The target is the flagellar protein FliJ: MNTRTLNMIFKLKEWEEELEKQKFAKIMSDRRKIEMYMRELEERFSSGFSSCSFFTSEELTSIYNEIQYLIAQLMETEKILQKIDEELEKQRQAYEEAFKEKKKIEQLNDKLIGKIKNEREKLEEKIAADIFTSRIRSG

The starting design is a minibinder of 67 residues: MSREEIIKKIDDAFEKLFDIVEDIEENGDDDEELKEKIRILLKELIALLKELVKVIRSKGKDDDDDQ

Here is the predicted structure of the unmutated complex.
Amino acid sequence: MNTRTLNMIFKLKEWEEELEKQKFAKIMSDRRKIEMYMRELEERFSSGFSSCSFFTSEELTSIYNEIQYLIAQLMETEKILQKIDEELEKQRQAYEEAFKEKKKIEQLNDKLIGKIKNEREKLEEKIAADIFTSRIRSG
Amino acid sequence: MSREEIIKKIDDAFEKLFDIVEDIEENGDDDEELKEKIRILLKELIALLKELVKVIRSKGKDDDDDQ
């Protein structure tokens, strides 16, 4: 395997890691939106009760319906949060595996670069020695 | 208290509220005792709804913010 092939494999692994990071960020963004929606529901809920100083049967029915709607939304949001938590754990595990592969390839690349440098230094030493030896014999 | 128990208590509190409001509408009587019963039920409803939010959120992680 040559240096160019190793560098290409490393770039592919970096790209895979970046894709997993983007999935992770997208899921986290969705979770933040859901958490903000839950806070908005809680605030509307508190505001709706505190504004009720007089009520008719019609007003009480309206408040009941709003509360039933909020309860249904809270339950649905919890289901979505649970699904996102499961996906976050799967993505975290996939990210860790991609990171391990990246470090493995980086270590191989570092060894190859070091080997190439050592071989170049040995060749330069041999050429200098051959020039010196050739000048002694001719001379 | 479970999520289902809290929801049932919310429904029960609303049933009591409807009974009081119907009684006031039928008799036209708006005395201080009925007003106090309504206040107690509204405070109970607010507490039950806050508890329901806590029960639902406890699966995701508790939040120690002073909200």

The binder lays two helices against a mostly helical, hydrophobic stretch of FliJ. Its first helix covers target L60, I63, Y64, I67 and I71, with hydrogen bonds to target S57, Y64 and Q68. Its second helix runs from the target's loop residues F55 and F49, past F45, to L74 and E78. Every structure and effect on binding here is a computed prediction, presumably a reasonable guess, and none is measured.

Each trial makes one mutation in the binder, working from the best design so far. A mutation is carried forward only if it improves the prediction.

## Trial 1: F14I

Binder F14, on the first helix, nestles among target L60, I63, Y64 and I67. In the prediction, variant F14I behaves as a compromised binder. It cannot be placed reliably on the target, so there are no new contacts to inspect. Isoleucine is still hydrophobic, but it is shorter and branches close to the backbone, which may keep it from reaching across this patch.

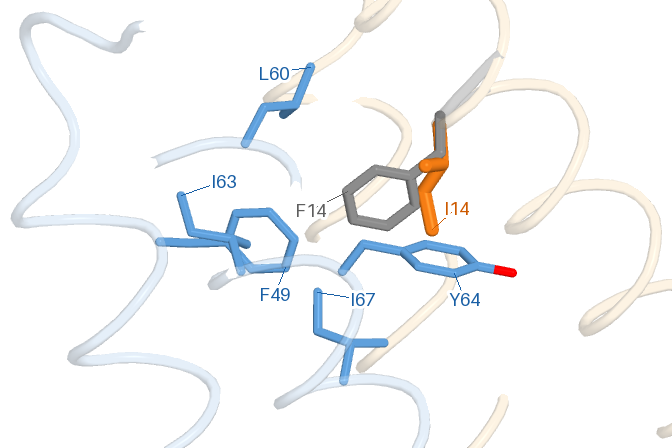
F14I laid onto the earlier design's pose, with the old side chain gray, the new one orange, and target F49, L60, I63, Y64 and I67 blue. In every panel, a dashed line is a polar contact in that particular model; some don't hold up in repeat predictions, and the text doesn't count them.

## Trial 2: E25G

Further along the first helix, binder E25 hydrogen bonds to both the backbone and the side chain of target S57. The E25G change seems to do nothing to predicted binding. Glycine makes no lasting contact, while binder V53 picks up target F45. The lost hydrogen bonds may be worth little, as often happens when water can satisfy the same groups.

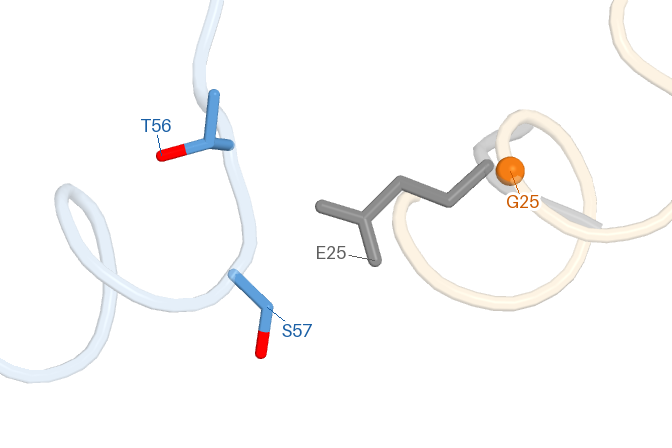
E25G beside target T56 and S57.

## Trial 3: K59I

Binder K59, at the end of the second helix, has no regular partner on the target. With K59I, the modelled association seems to hold. The isoleucine rests against target E78, and binder R3 meets target M75, but binder L49 leaves target F45. A hydrophobic side chain probably gains little from touching a charged glutamate.

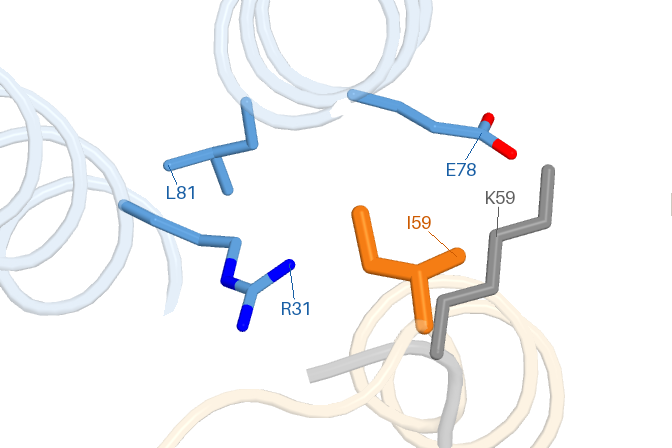
K59I with target R31, E78 and L81, the old binder laid onto the new pose.

## Trial 4: K59G

K59G removes the side chain of the same unengaged lysine. This binder is predicted to bind about as strongly as the best design so far. Glycine finds no partner either. Together, the two substitutions suggest that position 59 contributes little in this pose.

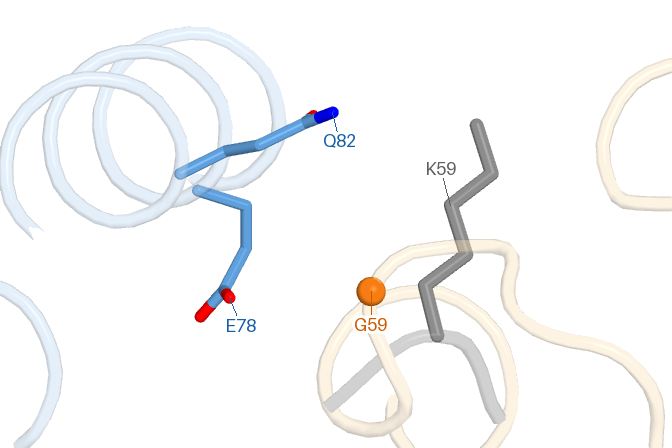
K59G with target E78 and Q82.

## Trial 5: F18V

Binder F18 sits one helical turn beyond F14 and leans on target L60 and T61. The model estimates that F18V diminishes binding. Valine keeps neither contact, and the binder shifts. Binder I7 loses target I71, binder F14 loses target L60, and binder D11 gives up its hydrogen bond to target Q68, although binder V53 gains target L74. The large ring may therefore help seat the whole first helix.

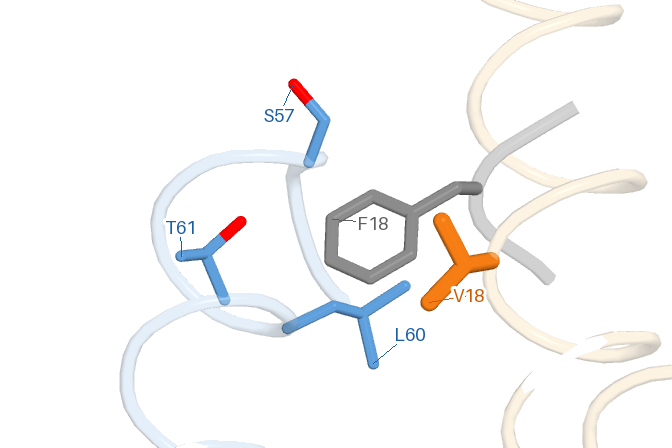
F18V with target S57, L60 and T61.

## Trial 6: E25L

E25L puts a hydrophobic side chain in place of the glutamate that hydrogen bonds to target S57. The variant is modelled as a weaker binder. Leucine does not settle against the target, and binder L49 loses target F45, while the backbone of binder I56 gains a hydrogen bond to target R31. Since glycine is tolerated, losing the glutamate's hydrogen bonds is unlikely to be the whole cause. Greasy bulk may simply suit this polar spot poorly.

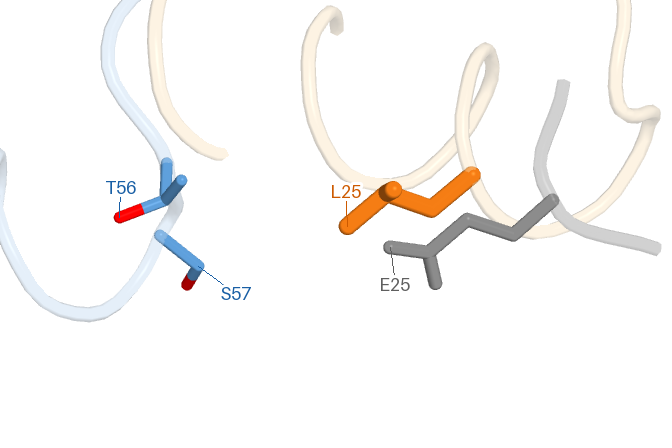
E25L beside target T56 and S57.

## Trial 7: L52K

Binder L52, on the second helix, lies against target I71. The L52K change seems to hurt predicted binding badly. No dependable bound arrangement emerges, so any explanation rests on the old contact. Lysine would bring a charge onto a hydrophobic surface, and stripping water from that charge is likely to be costly.

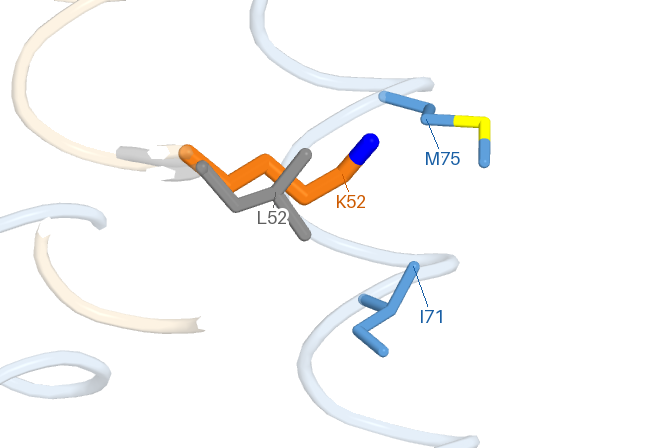
L52K laid onto the earlier design's pose, with target I71 and M75.

## Trial 8: E25I

E25I replaces the glutamate beside target S57 with isoleucine, whose side chain cannot hydrogen bond. With this mutation, the computed association seems to deteriorate. Isoleucine only grazes target S57, and binder V21 loses its own contact there. New contacts from binder R3 to target M75 and from binder V53 to target L74 apparently do not compensate. As with leucine, a bulky hydrophobe seems less welcome here than no side chain at all.

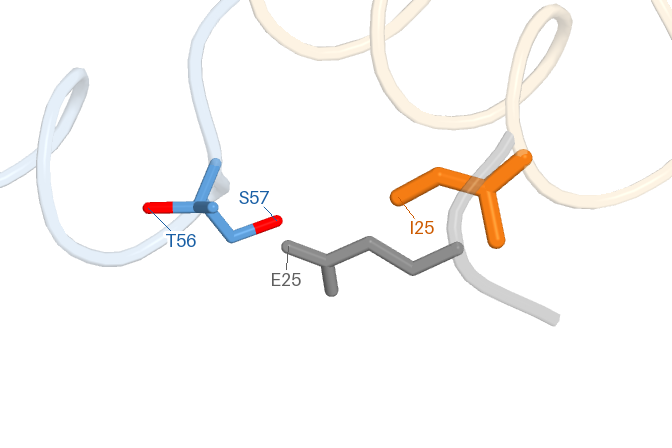
E25I beside target T56 and S57.

## Trial 9: L17F

The best design so far is still the starting one, in which binder L17, on the first helix, touches only target L60. With L17F, the binder is expected to bind more strongly, and the mutation is carried forward. The ring spans target L60, I63 and Y64, and the pose shifts. Binder F14 trades target L60 for Q68 and I71, binder I7 moves from target I71 to M75, and binder D11 loses its hydrogen bond to target Q68. The gain could come from the broader side chain, the new seating or both.

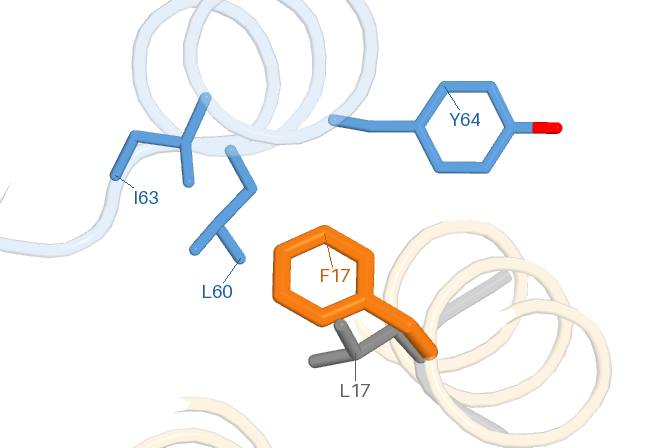
L17F with target L60, I63 and Y64, the old binder laid onto the new pose.

## Trial 10: V53I

In the new pose, binder V53 on the second helix touches target E42 and L74. The model estimates that V53I leaves binding essentially unchanged. Isoleucine keeps both partners and adds target F45. Binder K50 gains a hydrogen bond to target S46, while binder I7 loses target M75, so the gains and losses may cancel.

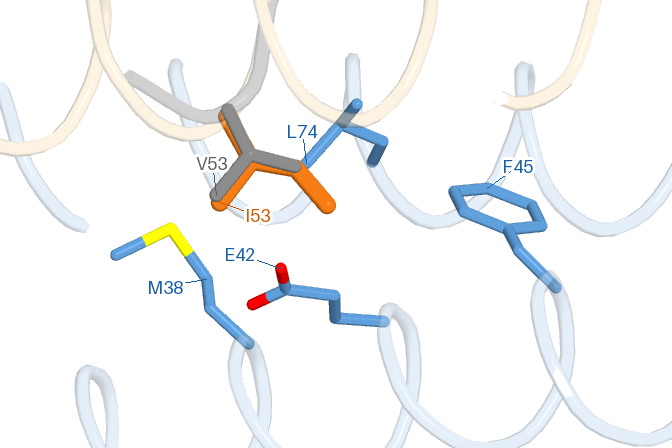
V53I among target M38, E42, F45 and L74.

## Trial 11: V53N

V53N swaps the same valine, next to target E42 and L74, for a polar amide. In the prediction, this variant behaves as a binder equivalent to the best design so far. Asparagine touches target M38 and L74 and hydrogen bonds to the M38 backbone, which may repay the cost of partly burying it. Binder K61 also comes close to target R31, another positive charge. Valine stays.

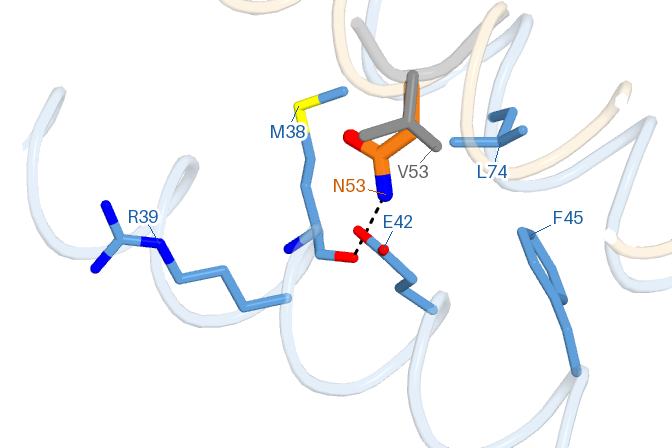
V53N among target M38, R39, E42, F45 and L74.

## Trial 12: L52Y

Binder L52 now rests on target L74. The L52Y change seems to help predicted binding, and it joins L17F in the best design so far. Tyrosine covers target L74, M75 and E78 and hydrogen bonds to that glutamate. Binder I10 also gains target I71, and binder R57 forms a salt bridge with target E42. Tyrosine plausibly suits a place where a hydrophobic surface meets a charged one. Unlike the lysine tried in the earlier pose, it offers a broad, uncharged ring as well as a polar tip.

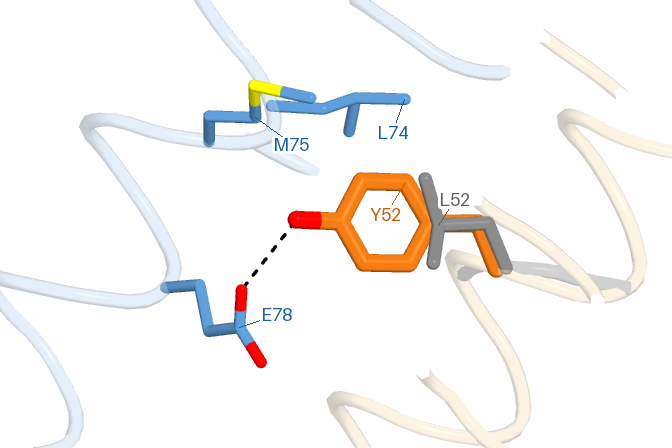
L52Y with target L74, M75 and E78.

## Trial 13: L49T

Binder L49, on the second helix, bridges target F45 and I71. With L49T, the modelled association seems to weaken. Threonine keeps only target F45. Binder K50 and V53 move from target F45 to E42, binder R39 loses target F55, and binder I24 gains target S57. The smaller, more polar side chain probably leaves the hydrophobic middle of the interface underfilled.

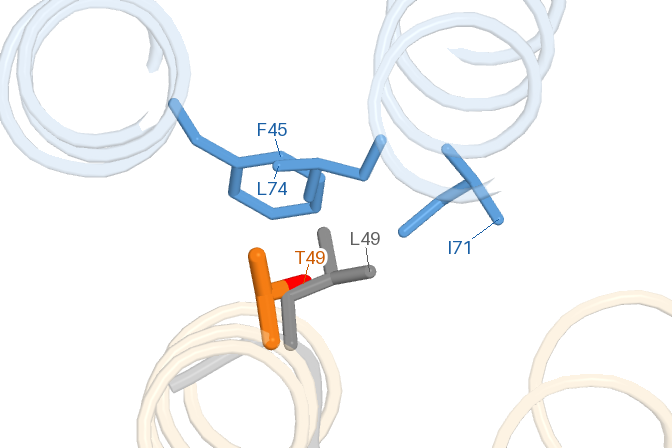
L49T with target F45, I71 and L74.

## Trial 14: F14M

Binder F14 now lies against target Y64, I67, Q68 and I71, and F14M replaces its ring with a flexible chain. This binder is predicted to bind more strongly than the best design so far, so the mutation is kept. Methionine has the same partners, and binder R39 loses target F55, so the contacts do not explain the gain. A long, unbranched chain may mould to the surface better than a rigid ring or a stubby isoleucine, though isoleucine was tried only in the starting design.

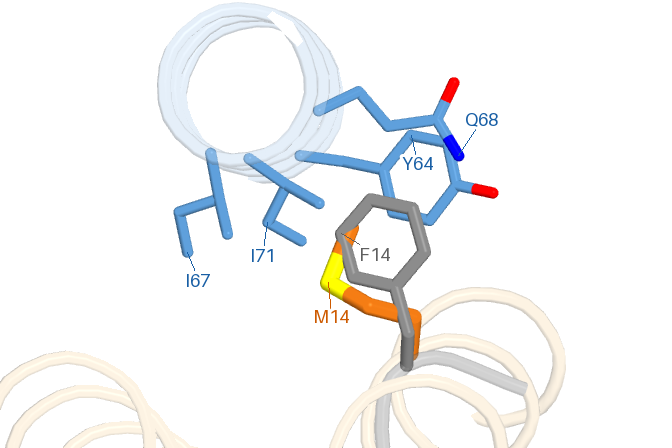
F14M with target Y64, I67, Q68 and I71.

## Trial 15: I56S

Binder I56, late in the second helix, touches target M38 and E78. By the model's estimate, I56S reduces binding. Serine keeps both neighbours but offers much less nonpolar surface. Binder K50 and V53 lose target F45 and binder R57 loses target M38, while binder I46 gains target S50 and binder K50 gains target E42. The bulk of isoleucine probably helps hold this end of the helix in position.

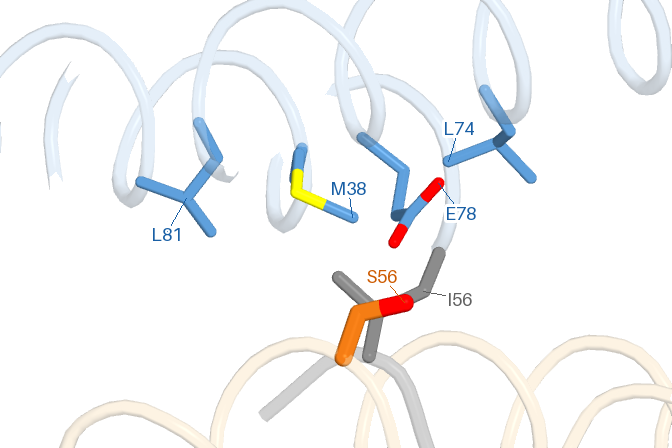
I56S with target M38, L74, E78 and L81.

## Trial 16: F17L

Binder F17 covers target L60, I63 and Y64, and F17L restores the original leucine. The variant is computed to bind about as well as the best design so far. Leucine holds target L60 and Y64 but misses I63. The ring that helped earlier may matter less once binder Y52 and M14 are present, a reminder that a mutation's value depends on its surroundings. F17 stays.

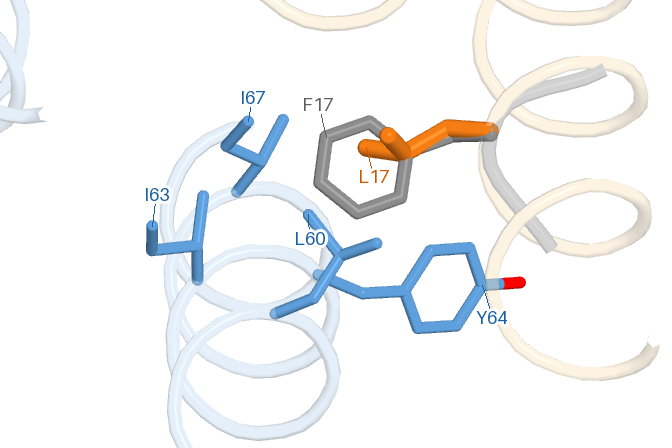
F17L with target L60, I63, Y64 and I67.

## Trial 17: M14W

Binder M14 touches target Y64, I67, Q68 and I71. The M14W change seems to make no real difference to predicted binding. Tryptophan loses target I71 but adds a hydrogen bond to Q68. Binder E25 hydrogen bonds to target S57, binder K35 and R39 reach target F55, and binder F17 loses target I63. Position 14 appears to have room for a large side chain, with these exchanges roughly balancing. Methionine is retained.

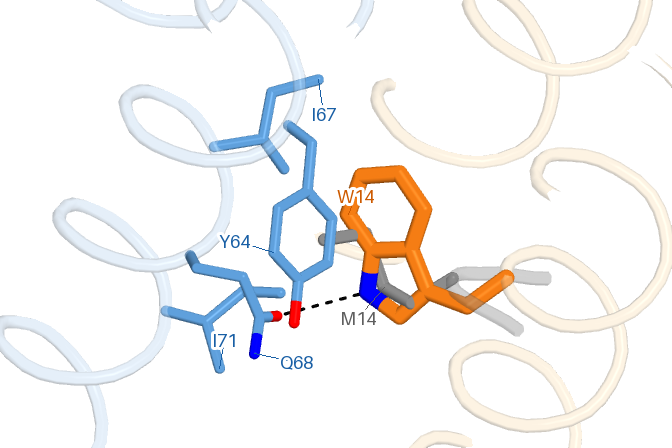
M14W with target Y64, I67, Q68 and I71.

## Trial 18: F17Y

F17Y adds a hydroxyl to the binder ring that lies on target L60, I63 and Y64. With it, the predicted association seems to hold. Tyrosine keeps target L60 and Y64 and hydrogen bonds to the L60 backbone, but loses I63. The new bond may only offset the lost packing, and the mutation is not kept.

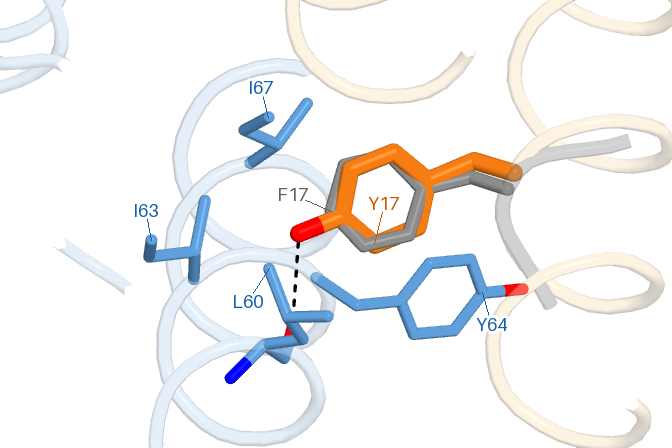
F17Y with target L60, I63, Y64 and I67.

## The design and the target's preferences

The best design overall carries F14M, L17F and L52Y: MSREEIIKKIDDAMEKFFDIVEDIEENGDDDEELKEKIRILLKELIALLKEYVKVIRSKGKDDDDDQ

Its interface is modelled with confidence, and it is predicted to bind far better than the starting design.

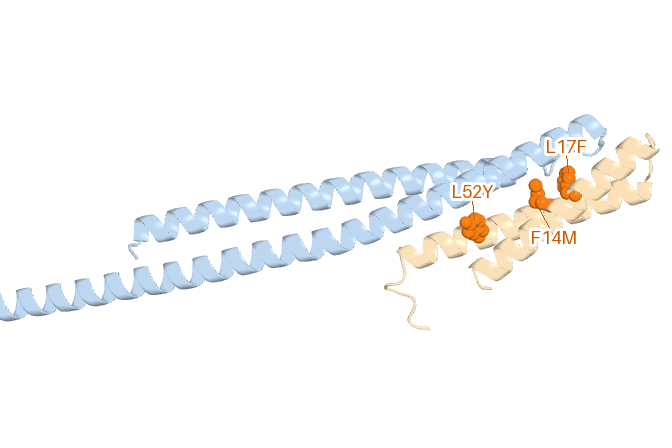
The whole final complex, with the target pale blue, the binder pale orange, and the side chains that differ from the start as orange spheres.

The predictions favor broad hydrophobic coverage of FliJ from both binder helices. On the first, position 14 does best with a long side chain, methionine or tryptophan, against the target's Y64 to I71 stretch. Position 17 takes phenylalanine over target L60 and Y64, although leucine and tyrosine serve about equally once M14 and Y52 are in place. Position 18 prefers its phenylalanine to a small valine.

On the second helix, the predictions favor leucine at 49 against target F45, isoleucine at 56 against target M38, and tyrosine at 52, where it covers target L74 and M75 and hydrogen bonds to E78. Binder positions 53 and 59 tolerate the substitutions tried, and the hydrogen bonds from position 25 appear dispensable. The changes the predictions argue against are short, branched side chains at 14 and 18, small polar ones at 49 and 56, lysine at 52, and bulky hydrophobes at 25 beside target S57.